Editing a minibinder against a DUF4176 domain-containing protein

The target was a DUF4176 domain-containing protein from Latilactobacillus fuchuensis.

Target sequence: MEQVAFLPLGSIIILRGTVKKLSIAQRGVQLPSEDDGAPRYFDYGAILYPEGLVEDQLVYFNHEQILKVIFEGYRDEDDALIVGELNRILKTLDEDGAPDPFASLREE

Starting binder sequence: DKLKYRLLYIYSFIRLEPYRKNPDYFEPYEIFEEAANEFYDAVQNDEDYKEAKRALLRSYDYLMAVVREKRAQ

Predicted complex (target, then binder):
Amino acid sequence: MEQVAFLPLGSIIILRGTVKKLSIAQRGVQLPSEDDGAPRYFDYGAILYPEGLVEDQLVYFNHEQILKVIFEGYRDEDDALIVGELNRILKTLDEDGAPDPFASLREE
Amino acid sequence: DKLKYRLLYIYSFIRLEPYRKNPDYFEPYEIFEEAANEFYDAVQNDEDYKEAKRALLRSYDYLMAVVREKRAQ
Repeated sequence: MEQVAFLPLGSIIILRGTVKKLSIAQRGVQLPSEDDGAPRYFDYGAILYPEGLVEDQLVYFNHEQILKVIFEGYRDEDDALIVGELNRILKTLDEDGAPDPFASLREE
Repeated sequence: DKLKYRLLYIYSFIRLEPYRKNPDYFEPYEIFEEAANEFYDAVQNDEDYKEAKRALLRSYDYLMAVVREKRAQ
């Protein structure tokens, strides 16, 4: 999997096939699988803009599904650190083809 | 960096969520959970966490080995 140019939390975007604005609330999301042990992975979880979080429901999608970035959220050194670690986790796959959450710890 | 270790801690539990309520994995999941909490506490308290890290990695690998063994059956 290629590295993801993760948008910052709070970025406002529009997905392909819709006109609804969403605000990025989560990055590197893993959801429980219905069948097997490997979780379902999404680059982003987002809430409706401007409605906010409604009934604890987020919209999940991957970076390539973004049609337009309306507003890029706040970036700083902490954001860069998290983006780096997200990409290290996603790049290092285990025997099941799922991310190894401890890849960077193994290298220390 | 405590922020990095907080991310790894959170992601490990997300990765293992499918196994949390499955009785086949209660014992190895509990071992992992205890090791993860000990590791995280050591990091947060600025303690030497080298041994806690080893225990964490061993417990994660053990749980995943149990999972993969069950799937092979």

All structures and effects described here were computed, and none was measured by experiment.

In step 1, D1S and L8Q were applied to the starting binder and were predicted to be highly beneficial for binding. In the binder's first helix, L8 had rested against target I89 and F102. Q8 kept the F102 contact and hydrogen-bonded to target E85 and S104, suggesting that this partly polar site suited an amide. Binder position 1 only grazed target L81 before and after, so Q8 was the likelier contributor, though neither edit was tested alone. This design became the current lead.

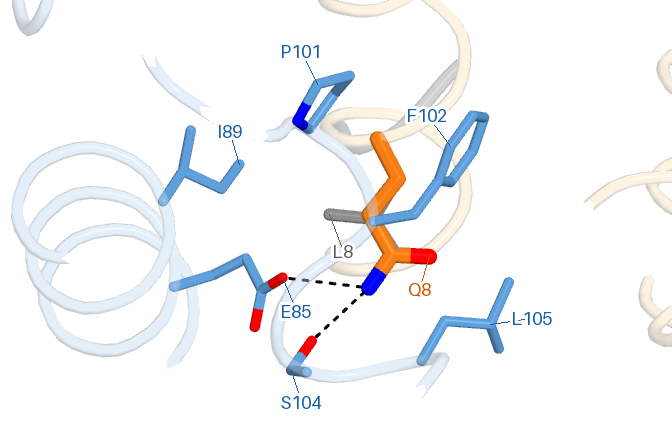
L8Q among target E85, I89, F102 and S104, with the old side chain gray, the new one orange and target residues blue. Throughout, dashed lines are the polar contacts of just the one model drawn; only those that persist from model to model count as bonds in the text.

Carrying Y60D and R71K in step 2, the modelled complex appeared far less stable than the current lead's. Binder Y60 had lain against target P101 and F102, and R71 had formed a salt bridge with target D96. The variant could not be placed reliably, leaving its contacts unknown. Aspartate was plausibly a poor substitute for a ring on that nonpolar patch. Both edits were dropped.

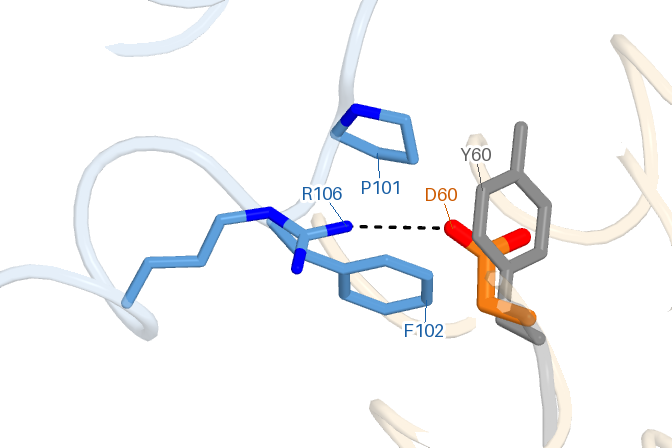
Y60D beside target P101, F102 and R106.

When Y11E and Y19R went into the binder in step 3, predicted affinity fell sharply. Binder Y11 had hydrogen-bonded to the target backbone at R27 and G28 and touched Q30, L86 and I89, while Y19 had met target D36. No dependable binding geometry emerged. A charge beside leucine and isoleucine may have been costly, and neither edit was kept.

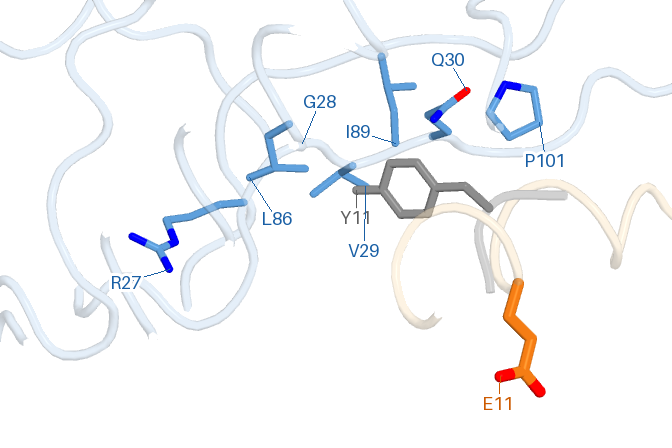
Y11E, laid onto the earlier design's pose, near target R27, G28, Q30, L86 and I89.

For L57I and R71E in step 4, the computed result was much weaker binding. Binder L57 had contacted target F102 and R106, but the variant's placement was too uncertain to compare. Reversing the charge at binder position 71 could have repelled target D96, and isoleucine's branch near the backbone could have disturbed the fit. The current lead stood.

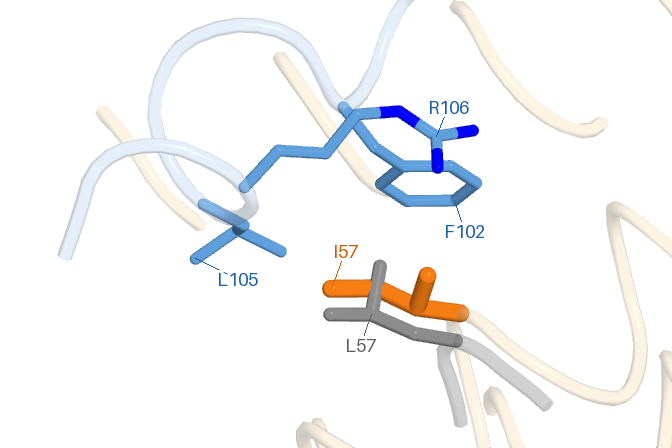
L57I beside target F102, L105 and R106.

Applied in step 5, I10R and I14Q were predicted to benefit binding greatly. Binder I10 had lacked a steady partner, whereas R10 hydrogen-bonded to the target backbone at R27 and G28. Binder Q14 kept isoleucine's contact with target Q30 and added a hydrogen bond to its backbone. Long polar side chains seemed to suit this accessible stretch of main chain, to which isoleucine could offer no such bonds. Both edits joined the current lead.

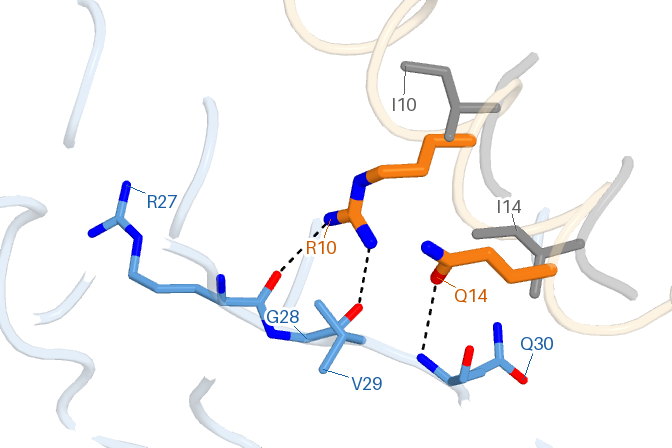
I14Q and I10R along target R27, G28, V29 and Q30.

With L7F and R15M in step 6, the predicted complex looked far less stable than the current lead's. Binder F7 added target I82 to leucine's contacts with E85, L86 and I89. Binder M15 touched target Q30 and P101 but lacked arginine's salt bridge to D94 and hydrogen bond to the P99 backbone. Binder R10 also lost its bonds to the target backbone, perhaps because the bulky ring displaced the helix. The pair was discarded.

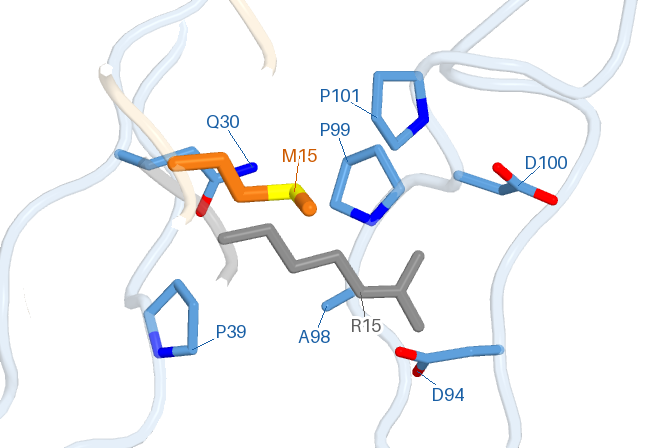
R15M among target Q30, D94, P99 and P101.

When step 7 put Y11F and R15M into the binder, predicted affinity roughly held. Binder F11 retained tyrosine's contacts with target Q30, L86, I89 and L90, and exchanged P101 for Y41 and P99, so the hydroxyl seemed dispensable. M15 made the same trade as before. This pointed toward L7F as the trouble in step 6, although F11 might have compensated for M15 here. The current lead was unchanged.

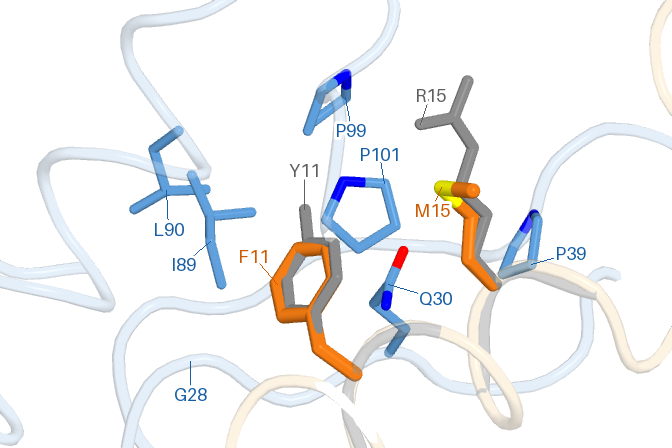
Y11F and R15M near target Q30, I89, L90, P99 and P101.

For K4R and P18E in step 8, the calculation gave weaker binding. Binder R4 reproduced lysine's contact with target E85 and salt bridge to E108. Binder P18 had leaned on target P39, whereas E18 found no lasting partner. Losing that small nonpolar contact was a plausible cause, and neither edit went forward.

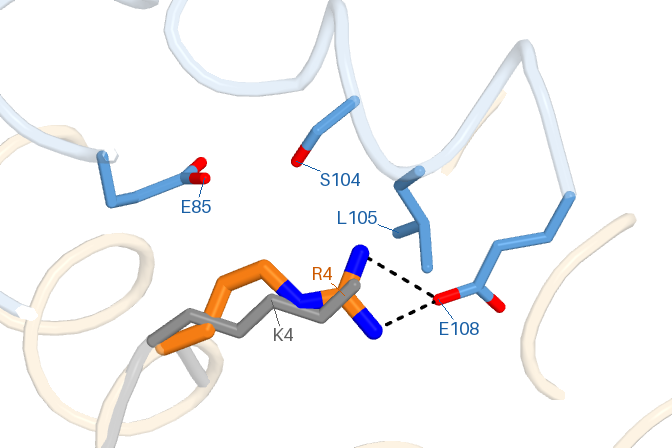
K4R beside target E85, S104, L105 and E108.

In step 9, K4I and L7V were predicted to be about neutral for binding. Binder I4 still touched target E85 but gave up the salt bridge to E108, which therefore seemed inessential. Binder V7 stayed against target E85 and L86 and reached I82 in place of I89. This face of the target helix apparently tolerated a smaller aliphatic residue. The edits were not adopted.

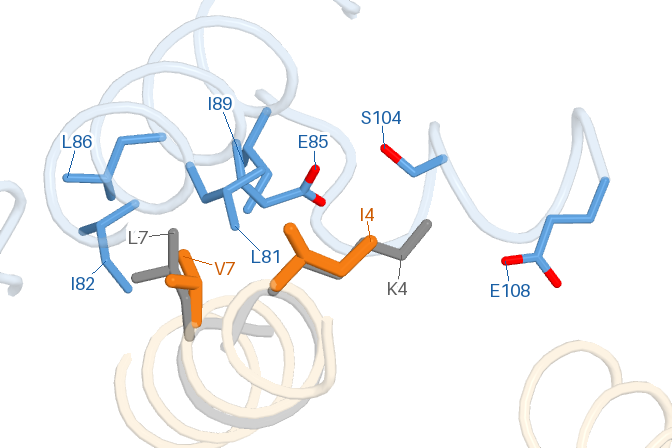
L7V and K4I near target I82, E85, L86, I89 and E108.

Carrying Q8L and R10V in step 10, the modelled complex appeared much less stable than the current lead's. Binder L8 touched target I89 and L105 but could not hydrogen-bond to E85 or S104. Binder V10 lost arginine's hold on the target backbone at R27 and G28, and Q14 lost its bond to target Q30. The result fitted the idea that these polar links mattered, and the edits were set aside.

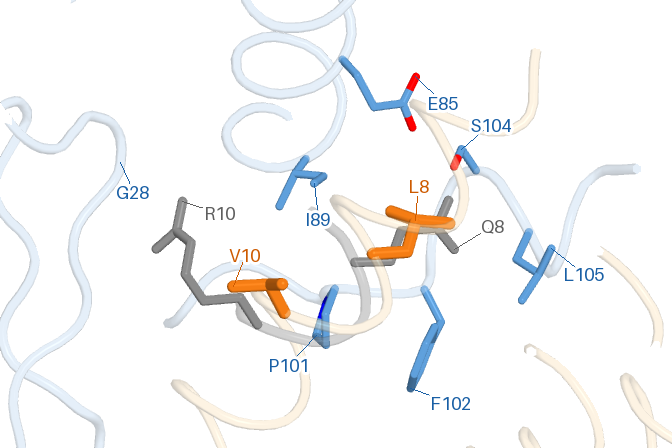
Q8L and R10V among target G28, E85, I89, S104 and L105.

When Y11R and R15Y were introduced in step 11, expected affinity dropped steeply. Binder R11 hydrogen-bonded to the target backbone at R27 and G28 but abandoned tyrosine's contacts, including L86, I89 and L90. Binder Y15 lay against target Q30, P39 and P101 without arginine's polar links, and binder L7 came away from target L86 and I89. The new hydrogen bonds apparently could not make up for the lost hydrophobic packing. The current lead remained.

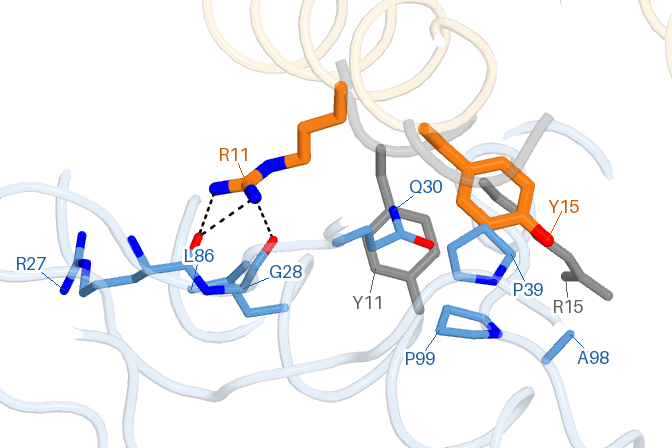
Y11R and R15Y near target R27, G28, Q30, P39 and L86.

For R15Y and Y49I in step 12, computed binding was far weaker. Binder Y49 had only brushed target E108, and I49 had no regular partner. Binder Y15 lost the salt bridge to target D94 but met V29, Y41 and P101 and hydrogen-bonded to Q30 and P99. The binder also shifted, with L3 leaving target D78 and I82 and K4 leaving target E85. Accommodating the ring may have cost contacts at the helix's other end. Neither edit was retained.

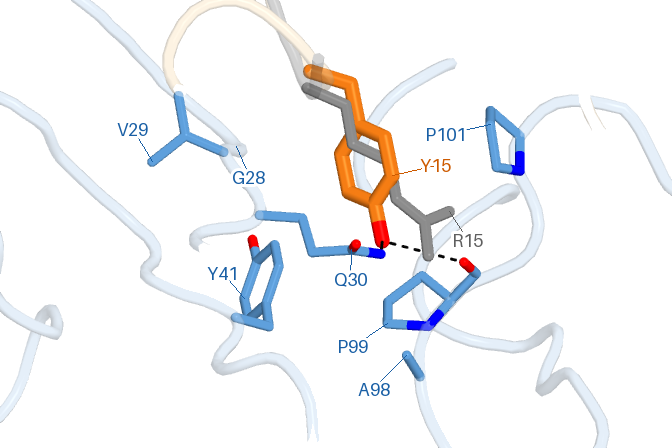
R15Y, with the old binder laid onto the new pose, among target V29, Q30, Y41, P99 and P101.

Applied in step 13, Y5K, Y9L and E69A were predicted to be beneficial for binding. Binder K5 stayed against target L105 and replaced tyrosine's hydrogen bond to E108 with a salt bridge. Binder L9 reached target F102, whereas Y9 had made no consistent contact. Binder position 69 had no steady target partner in either form. Charge pairing and fuller burial of F102 could both have helped, outweighing losses such as the bond from binder Q8 to target S104. All three edits entered the current lead.

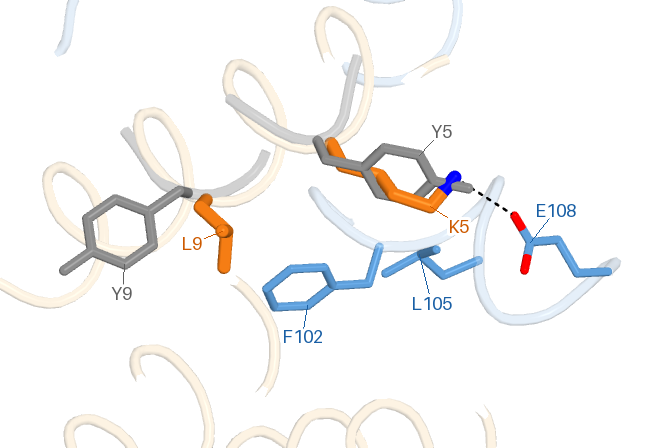
Y5K and Y9L beside target F102, L105 and E108.

With S1D, K4A and Q14S in step 14, the predicted complex appeared less stable than the current lead's. Binder position 1 still skimmed target L81, and A4 still met target E85. Binder S14, however, scarcely reached target Q30 and lost the hydrogen bond to its backbone, while the bonds from binder R10 also disappeared. Serine was probably too short to stand in for glutamine. These edits were left behind.

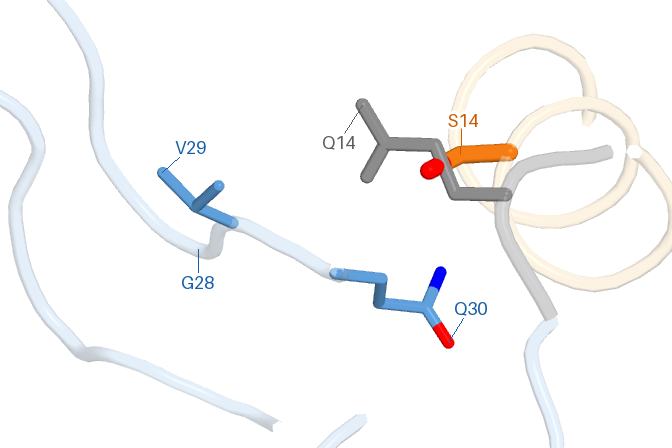
Q14S beside target G28, V29 and Q30.

When Q8L and Q14I went into the binder in step 15, predicted affinity fell a long way. Both restored starting residues. Binder L8 touched target I89 and F102 without glutamine's hydrogen bond to E85, and binder I14 touched target Q30 without bonding to its backbone. Nonpolar contact alone again seemed a poor replacement, and the current lead kept its glutamines.

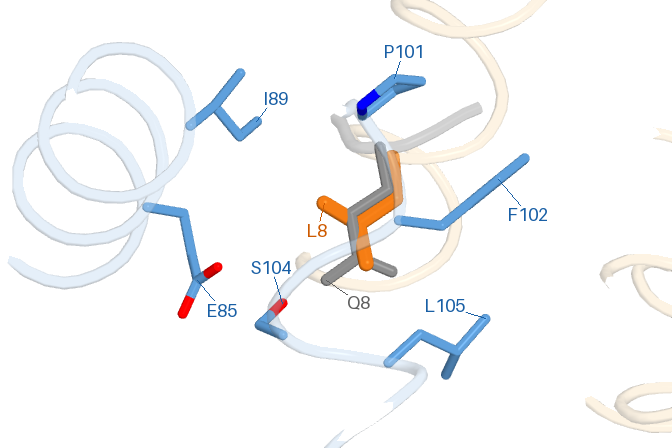
Q8L among target E85, I89, P101, F102 and L105.

For P18H, F32Y and R68N in step 16, the computed outcome was much weaker binding. Binder P18 had touched target P39, binder F32 had met target F102, and binder R68 had formed salt bridges with target D94, E95 and D96. Short, neutral asparagine would be unlikely to replace arginine at that acidic loop, but without a trustworthy model of the complex the cause stayed unresolved. The edits were rejected.

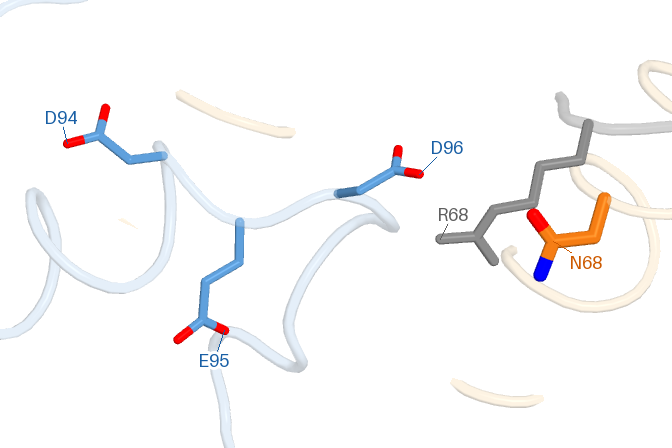
R68N beside target D94, E95 and D96.

The best design overall came from step 13. It carried D1S, Y5K, L8Q, Y9L, I10R, I14Q and E69A, and was predicted to bind far better than the starting binder.

Final binder sequence: SKLKKRLQLRYSFQRLEPYRKNPDYFEPYEIFEEAANEFYDAVQNDEDYKEAKRALLRSYDYLMAVVRAKRAQ

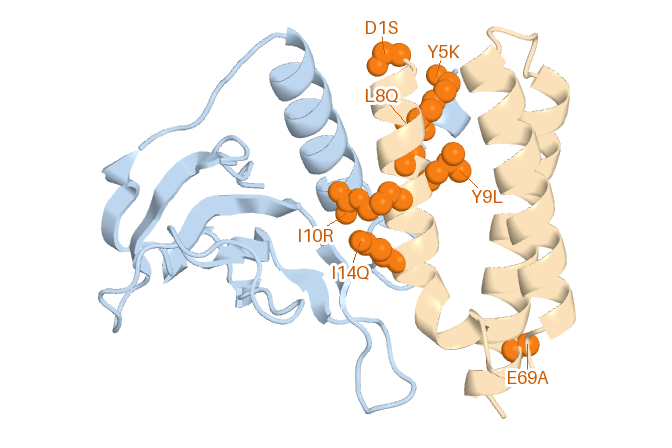
The whole final complex, with the target pale blue, the binder pale orange and side chains that differ from the start as orange spheres.

The predictions favored a first helix combining nonpolar packing with well-placed polar side chains, although the edits always came in groups and each residue's role was inferred. On the target's helical patch around L86 and I89, they favored an aliphatic residue at binder position 7 and an aromatic ring at 11. Nearby, they favored binder Q8 bonding to target E85, and the long side chains of binder R10 and Q14 reaching the target backbone at R27, G28 and Q30. Binder K5 paired with target E108, and binder P18 rested on target P39. Binder L9, F32, L56, L57 and Y60 surrounded target F102 with nonpolar surface, while binder R68 supplied positive charge to the target's acidic loop from D94 to D96.

Binder position 4 tolerated isoleucine, and position 15 tolerated methionine alongside F11. The predictions disfavored designs with a charge at binder position 11, a bulky ring at 7 or 15, nonpolar residues at 8, 10 and 14, or a short one at 14. They also went against every variant that altered binder P18, or L57, Y60, R68 or R71 in the third helix, and so favored leaving those residues in place.